# Side-chain swaps in a minibinder against a DUF547 protein

The chemical problem at this site is to cover aromatic side chains while accommodating the charged and polar groups among them. The target is a DUF547 domain-containing protein from Gammaproteobacteria, and the largely helical site mixes phenylalanine, tyrosine and tryptophan with lysine and acidic residues. All structures and binding effects here are computed predictions, not experimental findings.

Target sequence: MTNYFKKISIAPLFLLCITANVTAQNFSHDDFHKVISQHVTDGIVDYPAINNSIDYHNYITALKEKNKFHSSREELSYWINAYNALAIKGILDDRSPESFFGKVGYFYNAEYKVNGETINLYNLEHDIIIPLGEPRIHFALNCASASCPKLNSTTYQPDKLEQQLEHATISFINDKKLNQFDMKTKTARISKIFDWFEEDFAKYSGSVQNYLALYVTDKNISNALAANAFEIEYLEYDWSLNGIPPDTLHTEKN

Starting binder sequence: DEVAELRRFLANIAKRYPGHPRIQEMVREARAALERYVRLGPPAYDELKRRFEALFDFLQSGRE

Structure prediction before any mutation:
Amino acid sequence: MTNYFKKISIAPLFLLCITANVTAQNFSHDDFHKVISQHVTDGIVDYPAINNSIDYHNYITALKEKNKFHSSREELSYWINAYNALAIKGILDDRSPESFFGKVGYFYNAEYKVNGETINLYNLEHDIIIPLGEPRIHFALNCASASCPKLNSTTYQPDKLEQQLEHATISFINDKKLNQFDMKTKTARISKIFDWFEEDFAKYSGSVQNYLALYVTDKNISNALAANAFEIEYLEYDWSLNGIPPDTLHTEKN
Amino acid sequence: DEVAELRRFLANIAKRYPGHPRIQEMVREARAALERYVRLGPPAYDELKRRFEALFDFLQSGRE
């Protein structure tokens, strides 16, 4: 019997802690980008052309799969683009927010599979997007209506997100059809968005008028807003379609 | 079918906010207006519209 006092070779345990160098795959918005670059002009949406686009339908299918987000900017960009694509889908599915009957179907009853979940547009906005804490999303989400923020001709992109949100905010606030400031009467007739989401804007800047003051380009109006000098009124929201209506769902009436 | 859509909406809102007295009250009022509209038709439309629009505005705002 031989004694082996020196035979223990301590090979390091080579369970590689696999630092997986898996290249994280970002979700692609390229199909949606192609769609809106071709079929959205100055916020006017060509719904028939989008419905005929295989790129659009491929994008809607791609949205169904669960994703992993690798940054807050990727996550926010994804949800903004998803909301805007699904808002279009609601119109293509023969729903409309224009009547009060239609609003129920469009926002609350229609459900979509997105990121491995089933959700309606209302819950997507209120349960997913708003809790991400970016008030400028209210100028980026398009609900297919004339008083919505204009739908961009480009997708929101993680590396451009700050610039895109800032541009959307400035564009919306300074649109004289959506927000009207009368220096003679000190009356501001502004979008209903500022009433609905007052808490989001006030959390950022103390008040809706203080928030508007950050973005209004007219210096005299901006100074008056910063002084809380306006009496606020809200414009009636125009729920009419923001574009060329889809072909009606065709039921052959023979 | 529009009535069925409105009934489903009210049921879903009531389930989503089970401990919210203001929303439960608005749902009850909207449901009552809907049943009057089903029974009476056009004369009850304006009240139905007002009740549902008030509920939509409240839900959009996220106010307590």

The 64-residue binder meets the target mainly through helices 1 and 3. Below, residues numbered up to 64 are the binder's, and all higher numbers are the target's. Each mutant carries one swap and is compared with the template, the best design up to that point.

Mutant 1. E5→Y, in helix 1, is predicted to weaken binding. The glutamate forms a salt bridge with target R95 and hydrogen-bonds to N109 through both side chain and backbone. Tyrosine instead rests against G105 and N109. The ring probably offers too little to repay the lost polar bonds, and E5 stays.

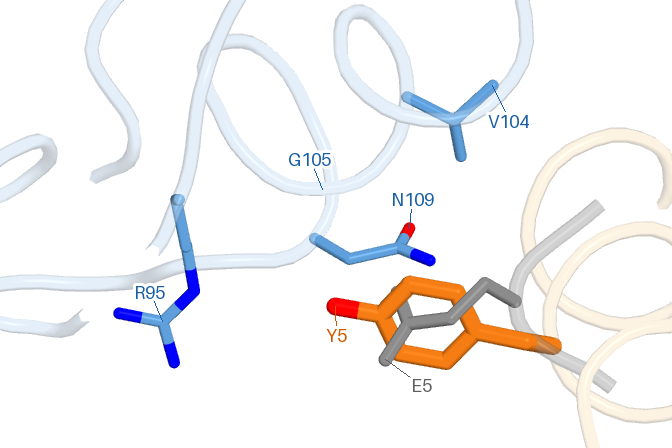
E5→Y near target R95, V104, G105 and N109, with the old side chain in gray, the new one in orange and target residues in blue. The close-ups each come from a single predicted structure, whose polar contacts are dashed; the description keeps to bonds found in a majority of the models.

Mutant 2. With F9→M, also in helix 1, predicted binding is reduced. Methionine keeps the phenylalanine's contacts with target V104 and Y108 and adds a backbone hydrogen bond to N109. However, binder I13 leaves Y108, and the hydrogen bonds from Y17 to Y122 and from D57 to W196 disappear. A flexible chain may support the surrounding interface less well than a rigid ring.

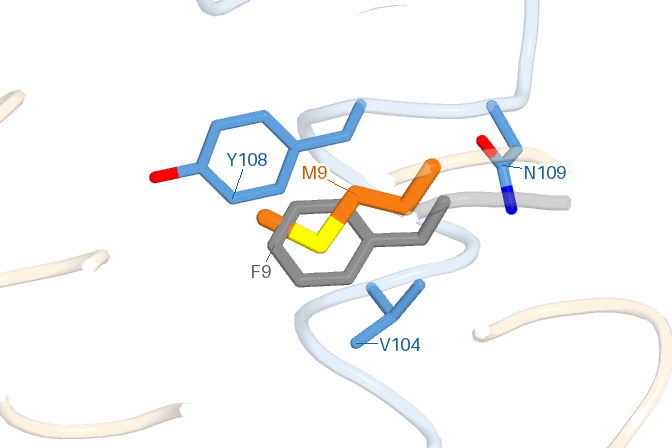
F9→M with target V104, Y108 and N109.

Mutant 3. R16→K, further along helix 1, is predicted to bind better. Arginine and lysine both form a salt bridge with target D127, so the contacts do not explain the gain. Lysine's more compact charged group may simply fit this spot more easily. K16 enters the template.

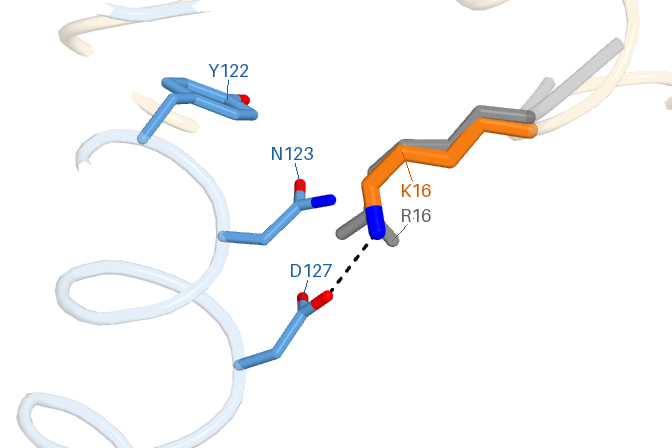
R16→K with target Y122, N123 and D127.

Mutant 4. L6→A, in helix 1, leaves predicted binding essentially unchanged. Leucine touches target F100, F101 and V104, whereas alanine reaches only F101. Meanwhile, binder L48 picks up F101 and F52 picks up V104, which suggests that helix 3 compensates for the smaller side chain. The template retains L6.

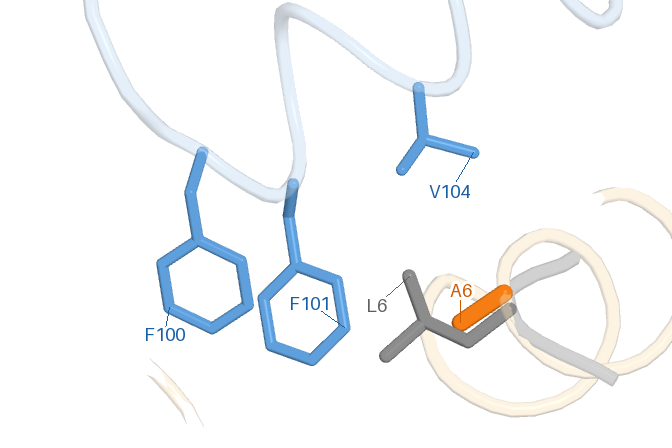
L6→A with target F100, F101 and V104.

Mutant 5. For Y17→N, in the loop after helix 1, the predicted effect is negative. The tyrosine hydrogen-bonds to target Y122, while asparagine makes no lasting contact with the target. Asparagine can form hydrogen bonds, but it is probably too short to span this gap.

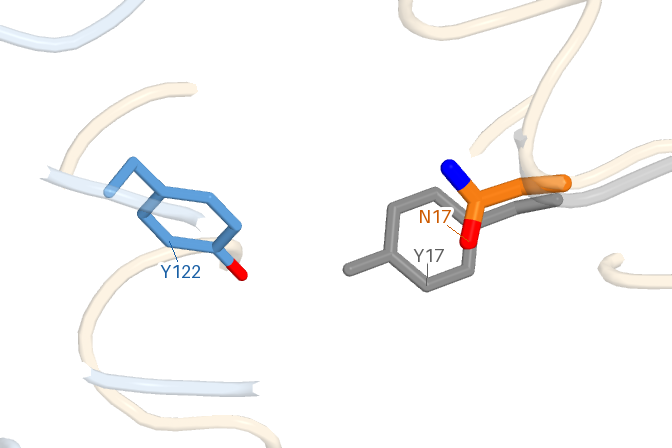
Y17→N with target Y122.

Mutant 6. F9→Y ranks worse than the template. Both rings lie against target V104 and Y108, so the contacts give no clear cause. One possibility is that the added hydroxyl crowds this hydrophobic patch or gives up water without finding a partner. F9 is kept.

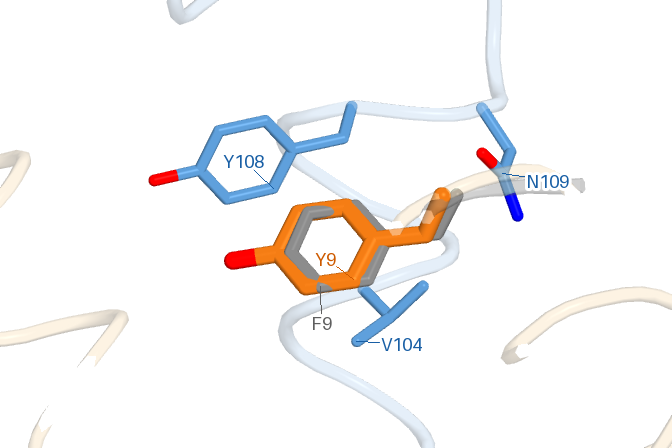
F9→Y with target V104, Y108 and N109.

Mutant 7. After R51→Q, in helix 3, predicted binding is about the same. Neither side chain engages the target consistently, which likely explains why removing the charge matters little. Binder R8 gains a contact with target N109 without evident benefit, and the swap is not carried forward.

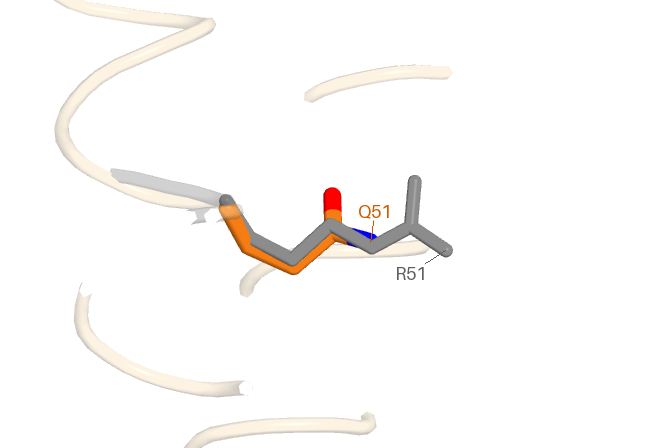
R51→Q, with no target residue close enough to be drawn.

Mutant 8. K49→E, a charge reversal in helix 3, is predicted to strengthen binding. Either side chain lies against target F100, presumably through its methylene groups. The difference appears one helical turn away, where binder E53 gains a salt bridge with target K103. Replacing the lysine may free E53 for that pairing and make the helix more attractive to K103. The template now holds K16 and E49.

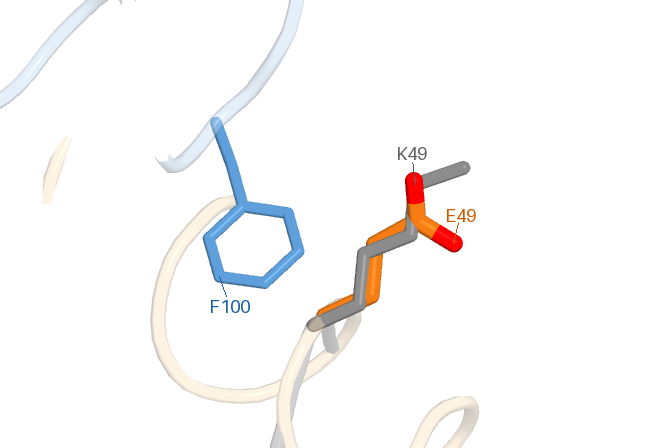
K49→E with target F100.

Mutant 9. Q60→L, near the end of helix 3, is predicted to bind far worse. In the template, glutamine lies against target W196 and F197, and its backbone hydrogen-bonds to H126. Leucine preserves that bond and the W196 contact but exchanges F197 for W239. Despite the aromatic surroundings, a branched, nonpolar side chain seems a poor substitute for a longer one with a polar tip.

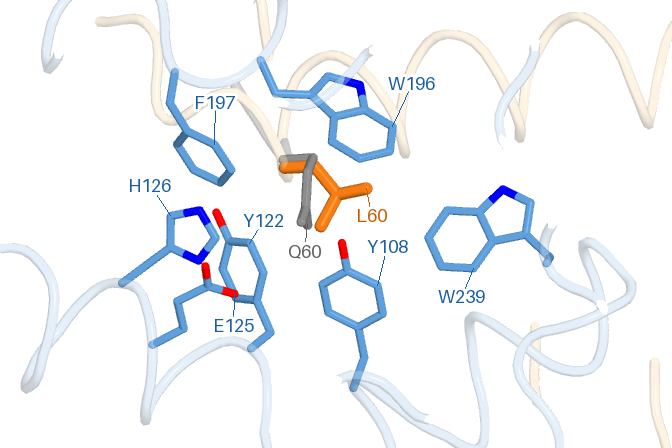
Q60→L with target Y108, Y122, E125, H126, W196, F197 and W239.

Mutant 10. S61→Y, at the next position, sharply reduces predicted binding. Serine only touches target W196. Tyrosine contacts D195 and W196 and hydrogen-bonds to K192 and W196, and the E5–R95 salt bridge, absent from the current template, returns. Yet the Y17–Y122 and D57–W196 hydrogen bonds and the E53–K103 salt bridge are lost. The bulky ring probably gains its local contacts by shifting the binder out of position elsewhere.

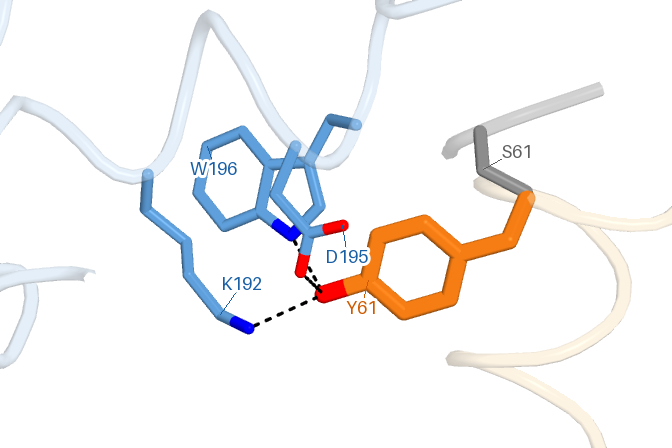
S61→Y with target K192, D195 and W196.

Mutant 11. E5→Q makes no appreciable difference to predicted binding. In this template, the glutamate's only steady contact is a backbone hydrogen bond to target N109, and glutamine merely grazes V104 and N109. Together with the tyrosine result, this suggests that a flexible polar side chain matters more here than the charge. E5 remains.

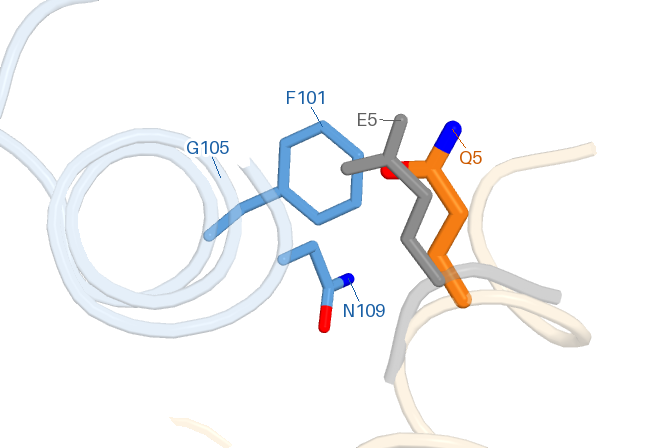
E5→Q with target F101, G105 and N109.

Mutant 12. The predicted effect of F9→L is strongly negative. Leucine still touches target V104 and Y108, but the I13–Y108, E53–F100 and F56–K103 contacts are lost, affecting both binding helices. With methionine and tyrosine also ranking worse, the likely requirement is the shape of a flat, unsubstituted ring, beyond hydrophobicity alone.

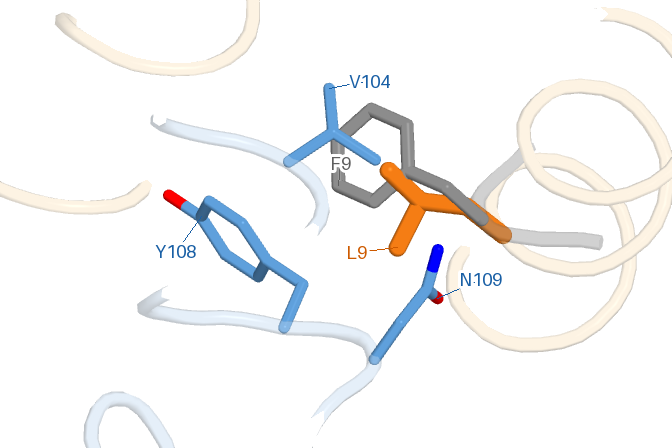
F9→L with target V104, Y108 and N109.

Mutant 13. Q60→R ranks level with the template. Arginine reproduces glutamine's backbone hydrogen bond to target H126 and its contacts with W196 and F197. Unlike leucine, both residues have an extended chain and a planar polar end, which may be what this aromatic cluster accepts. Q60 is retained.

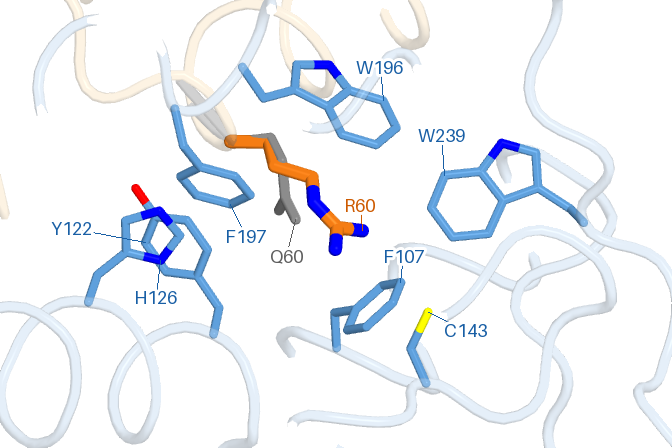
Q60→R with target F107, Y122, H126, C143, W196, F197 and W239.

Mutant 14. E49→P is predicted to weaken binding greatly. Glutamate sits against target F100, which proline hardly reaches. The Y45–F100 contact, E53–K103 salt bridge and D57–W196 hydrogen bond also disappear, although E5 regains R95. Proline lacks the backbone NH that a helix needs, so distortion of helix 3 is a plausible cause of these scattered losses.

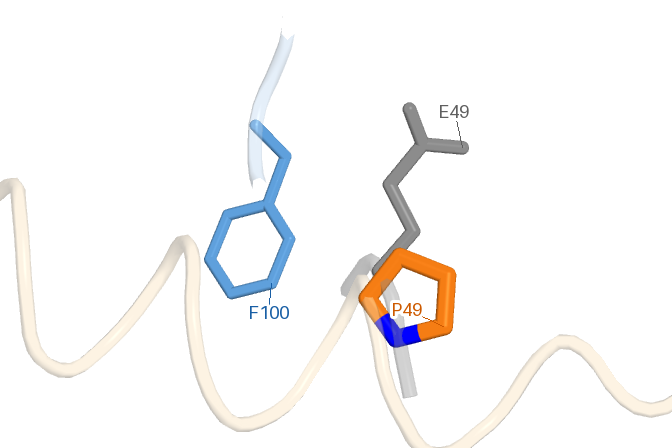
E49→P with target F100.

Mutant 15. With Y17→M, predicted binding is greatly reduced. The hydrogen bond to target Y122 is lost, and methionine finds no stable contact in its place. Asparagine offers polarity and methionine offers length, but this loop position appears to need both, as in tyrosine.

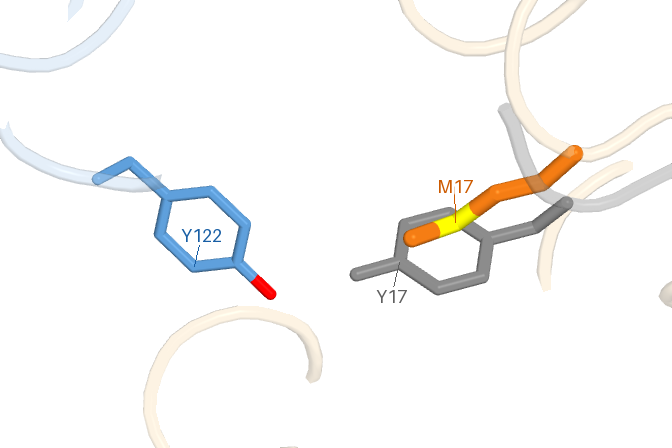
Y17→M with target Y122.

Mutant 16. F56→I, in helix 3, improves predicted binding. Phenylalanine contacts target K103 and Y108, and isoleucine keeps both while adding F100. Binder Y45 loses its contact with F101, but the net effect is favorable. The compact, branched side chain may settle among these target residues more easily than a ring. I56 joins K16 and E49 in the template.

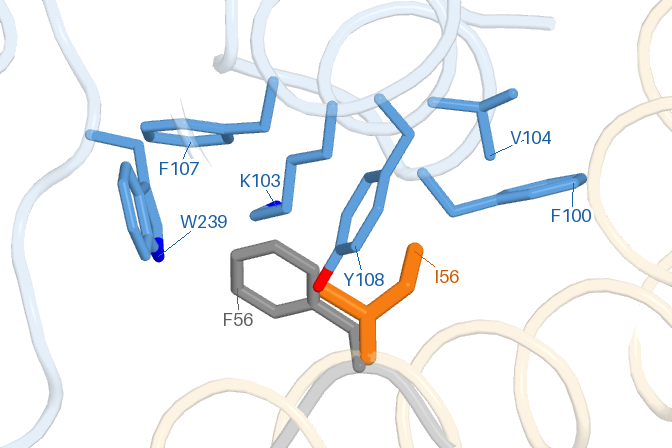
F56→I with target F100, K103, V104, F107, Y108 and W239.

Mutant 17. Y17→N, now made in the template containing I56, ranks worse. Asparagine again has no persistent target contact to replace the hydrogen bond to Y122. Neighboring K16 also loses a hydrogen bond that it makes to target N123 in this template, while Y45 recovers F101. The preference for tyrosine thus holds in both backgrounds, and Y17 stays.

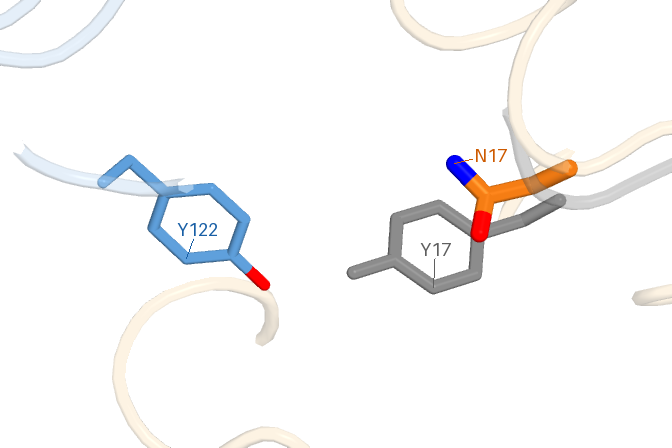
Y17→N with target Y122.

The best design overall is mutant 16, which combines R16→K, K49→E and F56→I. It is predicted to bind far better than the starting design, and its interface is modelled with confidence.

Final binder sequence: DEVAELRRFLANIAKKYPGHPRIQEMVREARAALERYVRLGPPAYDELERRFEALIDFLQSGRE

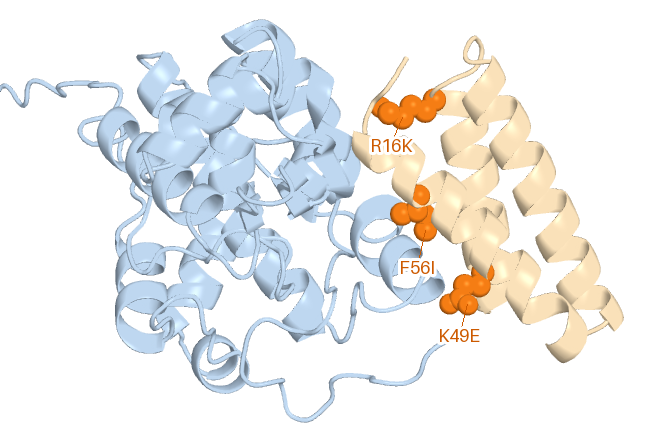
The final complex, with the target in pale blue, the binder in pale orange and side chains that differ from the start as orange spheres.

For this target, the predictions favor a closely fitted hydrophobic center over target F100, V104 and Y108. Binder position 9 does best with phenylalanine, whereas position 56 prefers isoleucine to a ring. I13, Y45, L48, F52 and L59 complete the packing, although their alternatives are untested. L6 also sits in this center but tolerates alanine.

Around the center, the favored features are polar pairings: lysine at 16 opposite target D127 and N123, tyrosine at 17 reaching Y122, and glutamate at 49 in an intact helix, with E53 paired to K103. Beside target W196, the predictions favor a long, polar-tipped glutamine or arginine at 60 and the small serine at 61, with D57 bonded to W196 and R63 paired with D195. Position 5 accepts glutamate or glutamine, and position 51 accepts arginine or glutamine.

The predictions disfavor tyrosine at 5 or 61, leucine at 60, proline at 49, and every tested replacement of F9 or Y17. Added bulk or extra local contacts offer no predicted advantage here when they come at the cost of pairings elsewhere in the interface.